# Replacements in a minibinder against a Bilophila FMN reductase-like protein

The target is the NADPH-dependent FMN reductase-like domain-containing protein from Bilophila.

Target sequence: MESPFPSRAELDPPEQTPHVCLLACSPHPDGSTDAAARLLEQALLSRGATVDRIRLREYAIHPCIGCGYCSAHPGHCVFDGDDVADLFRRMEHADSLILNIPVYFYGPPALLKGFIDRAQIFWEQRREGTRTPRRPAHAVLCAARTRGDRLFEANLLILRCFLDTLGFSLHEPLLLRGVERPTDLLHSQAIAQIERFGLEAAEQATRFYHE

Starting binder sequence: MSPEEFKELVEEALEYIEKYGNNPENWKLIKKYGKRLIHYFYSRDELKKNPELKKLMRELMDIIKAH

The two are predicted to dock like this:
Amino acid sequence: MESPFPSRAELDPPEQTPHVCLLACSPHPDGSTDAAARLLEQALLSRGATVDRIRLREYAIHPCIGCGYCSAHPGHCVFDGDDVADLFRRMEHADSLILNIPVYFYGPPALLKGFIDRAQIFWEQRREGTRTPRRPAHAVLCAARTRGDRLFEANLLILRCFLDTLGFSLHEPLLLRGVERPTDLLHSQAIAQIERFGLEAAEQATRFYHE
Amino acid sequence: MSPEEFKELVEEALEYIEKYGNNPENWKLIKKYGKRLIHYFYSRDELKKNPELKKLMRELMDIIKAH
């Protein structure tokens, strides 16, 4: 069937071009987490992926207040006037997710946790027979501290639940220690690790699309 | 492409869906083209930060999700 739509080079990518939603979760611009996000984006682009980079700090996110409205009104939140619904729509249309998160007191930054708690709306709907294949999700966690056995445990526990609720499966994360400023990436093997991680994430997104 | 050119493509896609979206056979093509528009839009800061385009794209995304 011949397409009724105009042909545009910008809209005719290779058939198997994955779309990756990259959440940059730092509340501060231009830190090590943002530098890592730029490296991830470049790696994804180098493999032909398209990238939606979401800088979470740029959006209006009202935290969940536990009111129960979404239980009584499926699919709806009392705060639907903010940006949260649009962010979830963007994530839903991606072939995979990458979350790039600075560690704050062993956990996520408050802004990210406030966004995560808004997934209550999807948790309320998880038992309504919706079954989708689990798309790959990836996480890059950046901690300023160099020591501590449990530095990443809380983030990973939270992320597994969050991503599972959204229909994603969390793959092996990249855990970076001793990175607070962008220059910290230059003085470690973090750049190469981040680049390799981005290339592998792009490949995983492509593989899932083929299956 | 410019925001105005992109707007025209999205509006044409929405019009096509309105006229022909009641035929299930058209949805393979509609979804394929719609995904290309969505992915292109979000890959460009100058497009995805445009308030008017954001409203149009929300409409397109919701329609594609529902189908």

All structures and binding outcomes here are computed predictions, and none has been checked by experiment.

Mutant 1. L29Q replaces a leucine in helix 2 that rests against target Phe5 in the starting design, the first parent. Computed binding is essentially unchanged, and the parent stays. Gln29 hydrogen-bonds to the backbone of target Met1 and touches Ser3, so polar contact may roughly repay the lost hydrophobic one.

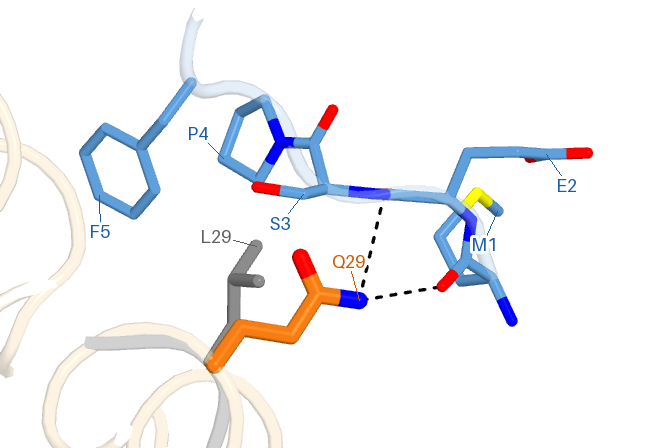
L29Q beside target Met1 through Phe5, with the old side chain gray, the new one orange and target residues blue. Throughout, dashed lines are the polar contacts of just the one model drawn; some don't hold up in repeat predictions, and the text doesn't count them.

Mutant 2. Y42Q changes a helix 2 tyrosine that lies against target Asp52 and Arg90. The mutant is expected to be a much weaker binder and is dropped. It has no reliable placement on the target, which suggests that glutamine cannot supply the broad packing surface of the ring.

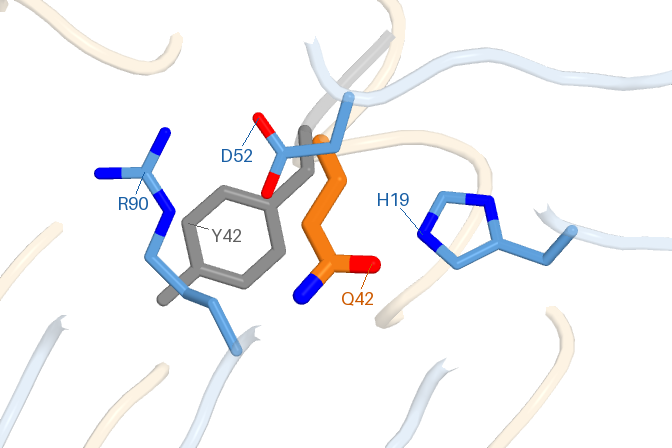
Y42Q, overlaid on the parent's pose, with target His19, Asp52 and Arg90.

Mutant 3. K49Q removes a positive charge in helix 3 that sits close to target Arg55. Computed binding holds level, so the parent is retained. Gln49 makes no lasting target contact, and the repulsion it removes was probably minor.

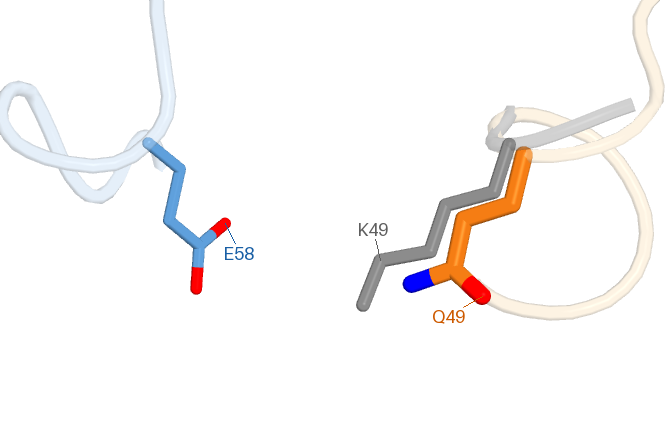
K49Q with target Glu58.

Mutant 4. K32R exchanges one basic residue for another at a helix 2 position with no persistent target contact. Predicted binding is about the same, and the replacement is not kept. Arg32 finds no regular partner either.

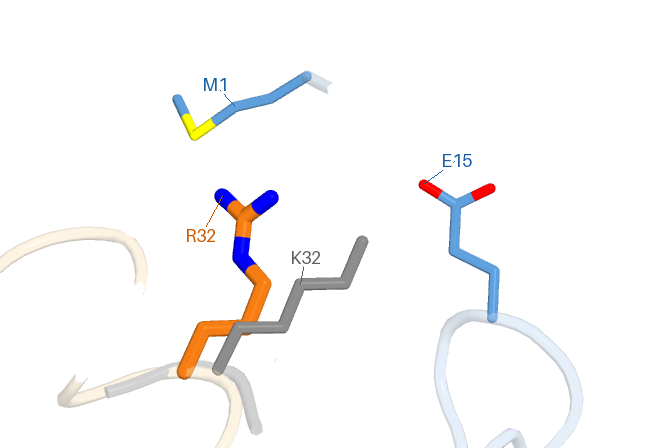
K32R with target Met1 and Glu15.

Mutant 5. Y42K puts lysine in place of the tyrosine that meets target Asp52 and Arg90. Computed binding goes down sharply, and Tyr42 stays. No dependable bound arrangement emerges. Lysine could in principle pair with Asp52, but its failure alongside glutamine suggests that a flexible polar chain is a poor substitute for the ring.

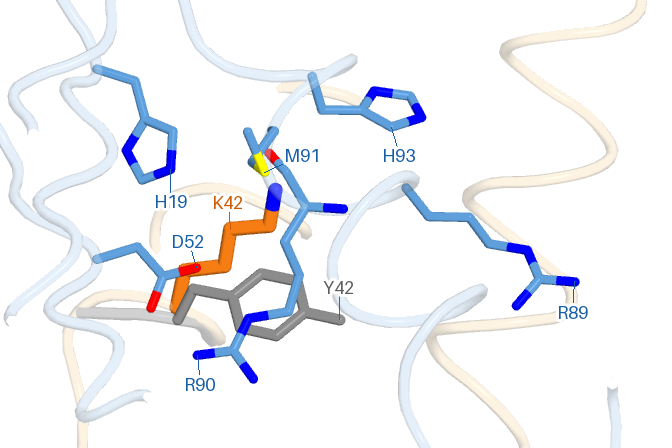
Y42K, overlaid on the parent's pose, among target residues including Asp52, Arg90 and His93.

Mutant 6. Y40N shortens a helix 2 side chain that covers target Glu10 and Leu11. A far weaker binder is expected, so the parent stands. The complex is too uncertain to read contacts from, but asparagine is plausibly too small and polar to cover this patch as tyrosine does.

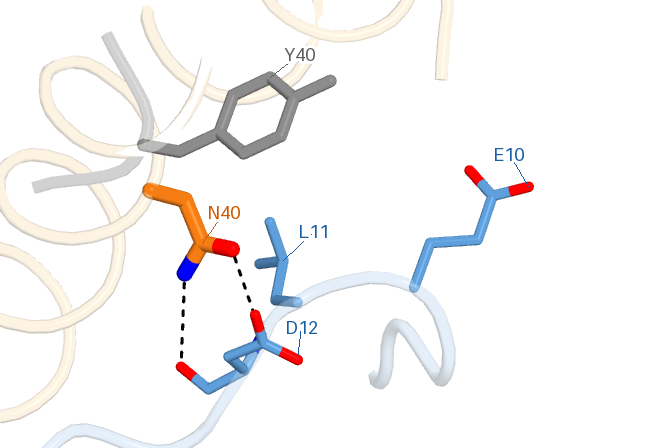
Y40N with target Glu10, Leu11 and Asp12.

Mutant 7. P3D/E59K alters helices 1 and 4 at positions that make no steady contact with the target. Computed binding goes up, and this mutant becomes the parent. Neither new residue engages the target, but binder Arg58 gains a salt bridge to target Asp86, and binder Lys49 is no longer close to target Arg55. The benefit seems indirect and cannot be assigned to either replacement alone.

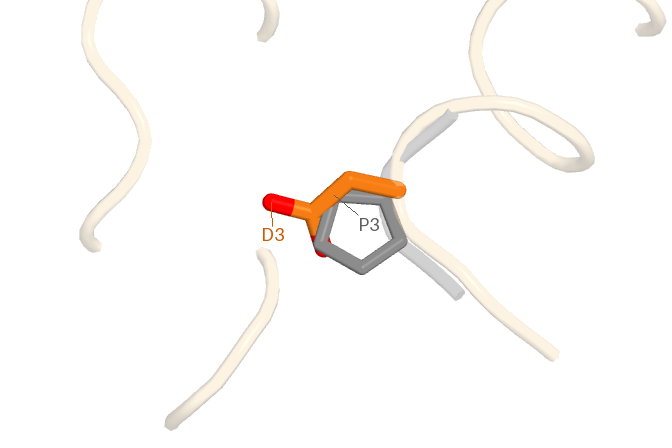
P3D, with no target residue near enough to draw.

Mutant 8. I38V trims a helix 2 isoleucine that touches target His93. There is no real change in computed binding, and Ile38 is retained. Val38 still reaches His93, although binder Ser43 loses contact with target Thr50. The extra methyl group of isoleucine appears dispensable.

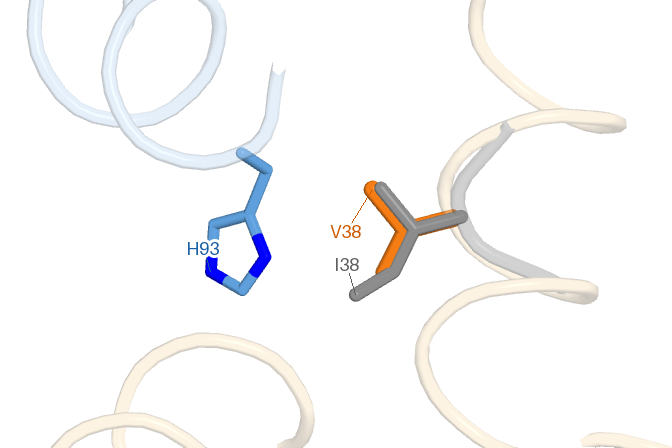
I38V with target His93.

Mutant 9. Y16D/D62S replaces a helix 1 tyrosine lying on target Pro4 and Phe5, and a helix 4 aspartate that packs and forms a salt bridge with target Arg89. Computed binding falls steeply, and the pair is discarded. The binder cannot be placed with confidence. Putting a charge against a hydrophobic patch, losing the salt bridge, or both could be responsible.

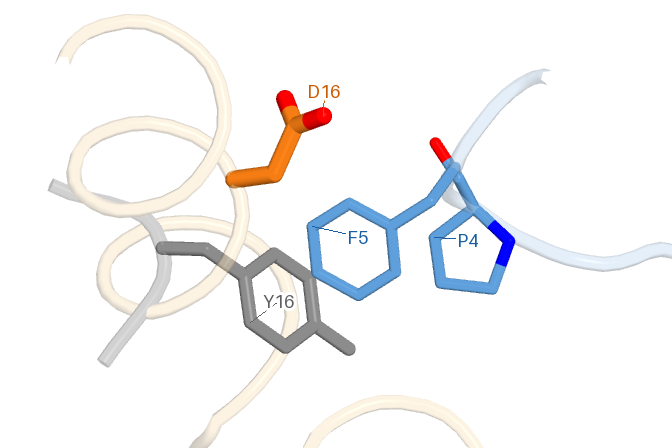
Y16D with target Pro4 and Phe5.

Mutant 10. H39F/R58L changes helices 2 and 4. Binder His39 touches target His19 and hydrogen-bonds to the backbone of His93, while binder Arg58 pairs with target Asp86 near the like-charged Arg89. This mutant is expected to be a much weaker binder and is set aside. Its position on the target is unresolved. The hydrophobic substitutes cannot make those polar bonds, though which replacement matters more is unknown.

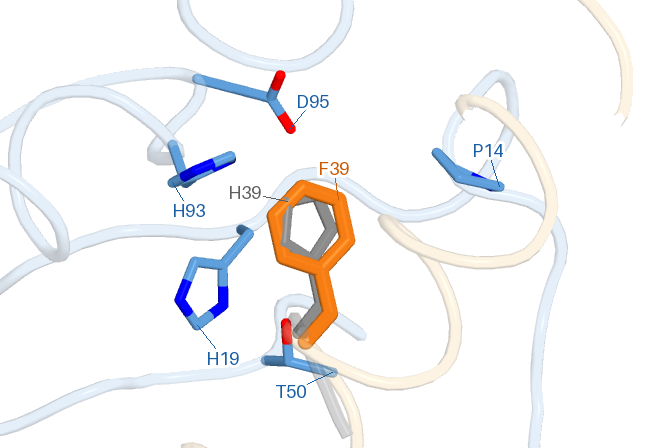
H39F with target Pro14, His19, Thr50, His93 and Asp95.

Mutant 11. M1K/Y42Q replaces the binder's first methionine, which leans on target Glu10 and Leu11, and the tyrosine beside target Asp52 and Arg90. Computed binding goes far down, leaving the parent in place. No convincing complex forms. Y42Q was very damaging alone, so this says little about Lys1.

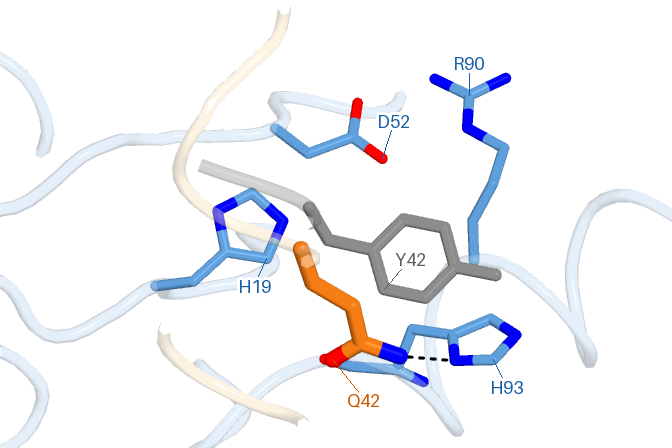
Y42Q with target His19, Asp52, Arg90 and His93.

Mutant 12. L29E replaces the helix 2 leucine, which in the current parent touches target Ser3 and Pro4. The mutant is expected to be a stronger binder and takes over as parent. Glu29 hydrogen-bonds to target Ser3 and lies against Phe5. Glutamine made no difference here, so the carboxylate may suit this stretch better, although the two were tried in different parents.

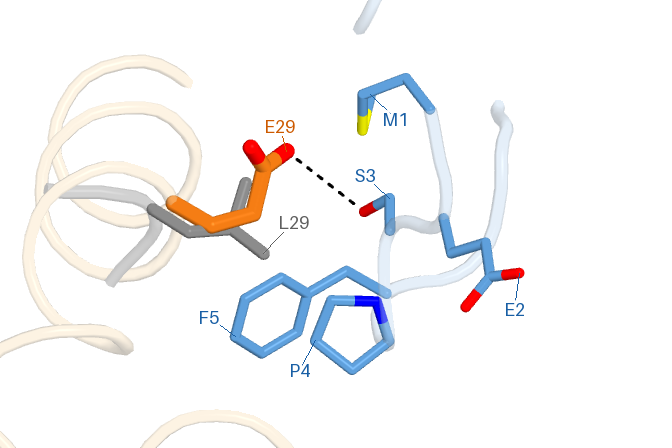
L29E beside target Met1 through Phe5.

Mutant 13. Y40N is now made in the new parent, where the tyrosine still covers target Glu10 and Leu11. Computed binding goes down, though less severely than in mutant 6, and Tyr40 stays. Asn40 touches only Leu11. Binder Leu9 gains contact with target Leu11, and binder Glu12 forms a salt bridge with target Arg8, which binder Met1 no longer touches. These gains apparently do not make up for the missing ring.

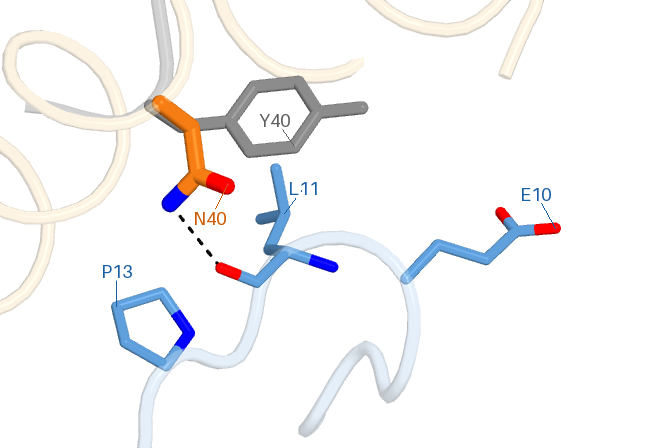
Y40N with target Glu10, Leu11 and Pro13.

Mutant 14. F41A removes a helix 2 aromatic ring that has no regular contact with the target. Computed binding goes up by a large margin, making this the parent. Ala41 does not engage the target either. Elsewhere, binder Met1 gains a backbone hydrogen bond to target Glu10, binder Arg36 meets target Pro13, and binder Lys54 forms a salt bridge with target Asp83. Less bulk may let the helices settle differently against the target, but the contacts do not establish a mechanism.

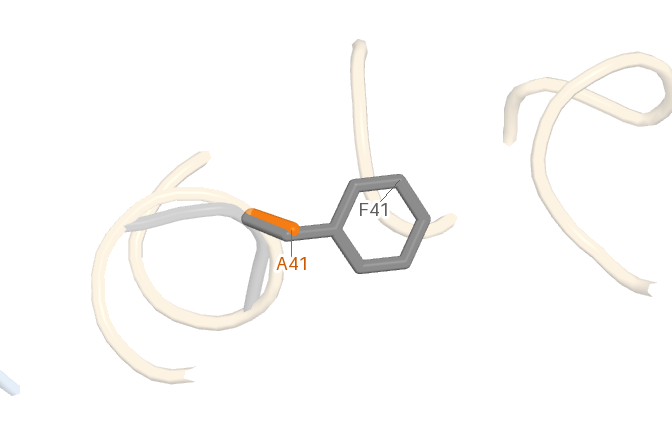
F41A, with no target residue near enough to draw.

Mutant 15. M61L replaces a helix 4 methionine that nestles among target Arg89, Arg90 and His93, with a backbone hydrogen bond to His93. A much weaker binder is expected, and Met61 is kept. Leu61 still touches Arg89 and His93 but loses Arg90 and the hydrogen bond. Target His93 also loses its backbone bond to binder His39 and its contact with binder Ile64, while binder Lys49 gains a salt bridge to target Glu58. Branched leucine probably fits less well than flexible methionine, disturbing its neighbors.

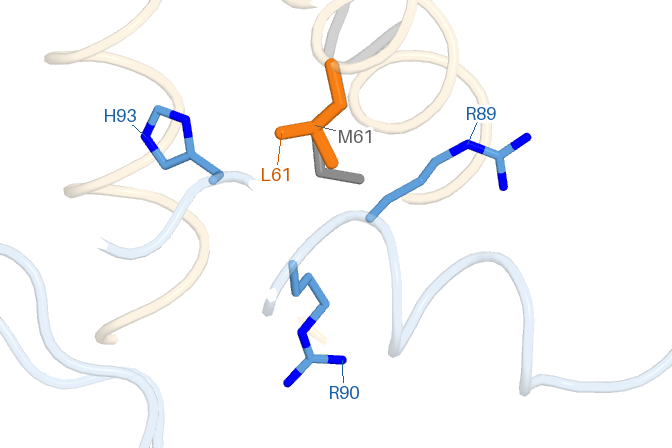
M61L with target Arg89, Arg90 and His93.

The best design is mutant 14, which carries P3D/L29E/F41A/E59K and is expected to be a much stronger binder than the starting design.

Final binder sequence: MSDEEFKELVEEALEYIEKYGNNPENWKEIKKYGKRLIHYAYSRDELKKNPELKKLMRKLMDIIKAH

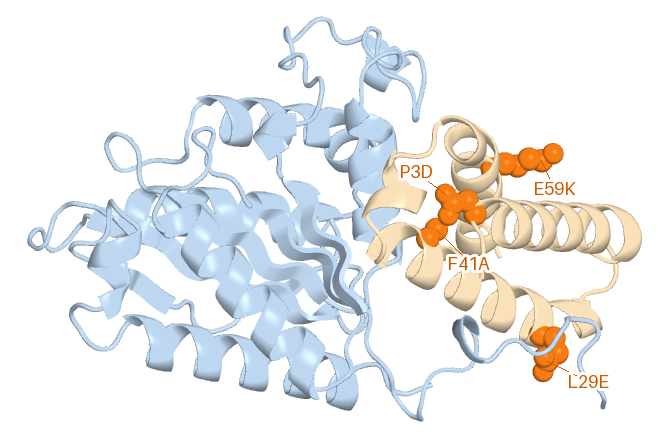
The final complex, with the target pale blue, the binder pale orange and side chains that differ from the start as orange spheres.

Along the target's N-terminal stretch, the predictions favor large packing side chains. Binder Tyr40 covers target Glu10 and Leu11, and asparagine there lowers computed binding in both parents tested. Binder Tyr16 covers target Pro4 and Phe5, though it was changed only in a pair. Binder Tyr33 and Leu37 add packing, and Arg36 pairs with target Asp12, all untested. Glutamate is favored at binder position 29, but in the final complex it only touches target Pro4, so its hydrogen bond to Ser3 may not explain the benefit.

Around target Asp52, Arg89, Arg90 and His93, the predictions favor a tyrosine ring at binder position 42 and unbranched methionine at 61, with either isoleucine or valine at 38. The polar bonds of binder His39, Arg58 and Asp62 look worth preserving, although the evidence comes from double replacements. Away from direct contact, they favor a small alanine at 41 and the Asp3/Lys59 pair, while K32R and K49Q offer no gain. The changes to avoid are flexible polar residues at 42, asparagine at 40, leucine at 61, and the combinations Y16D/D62S and H39F/R58L.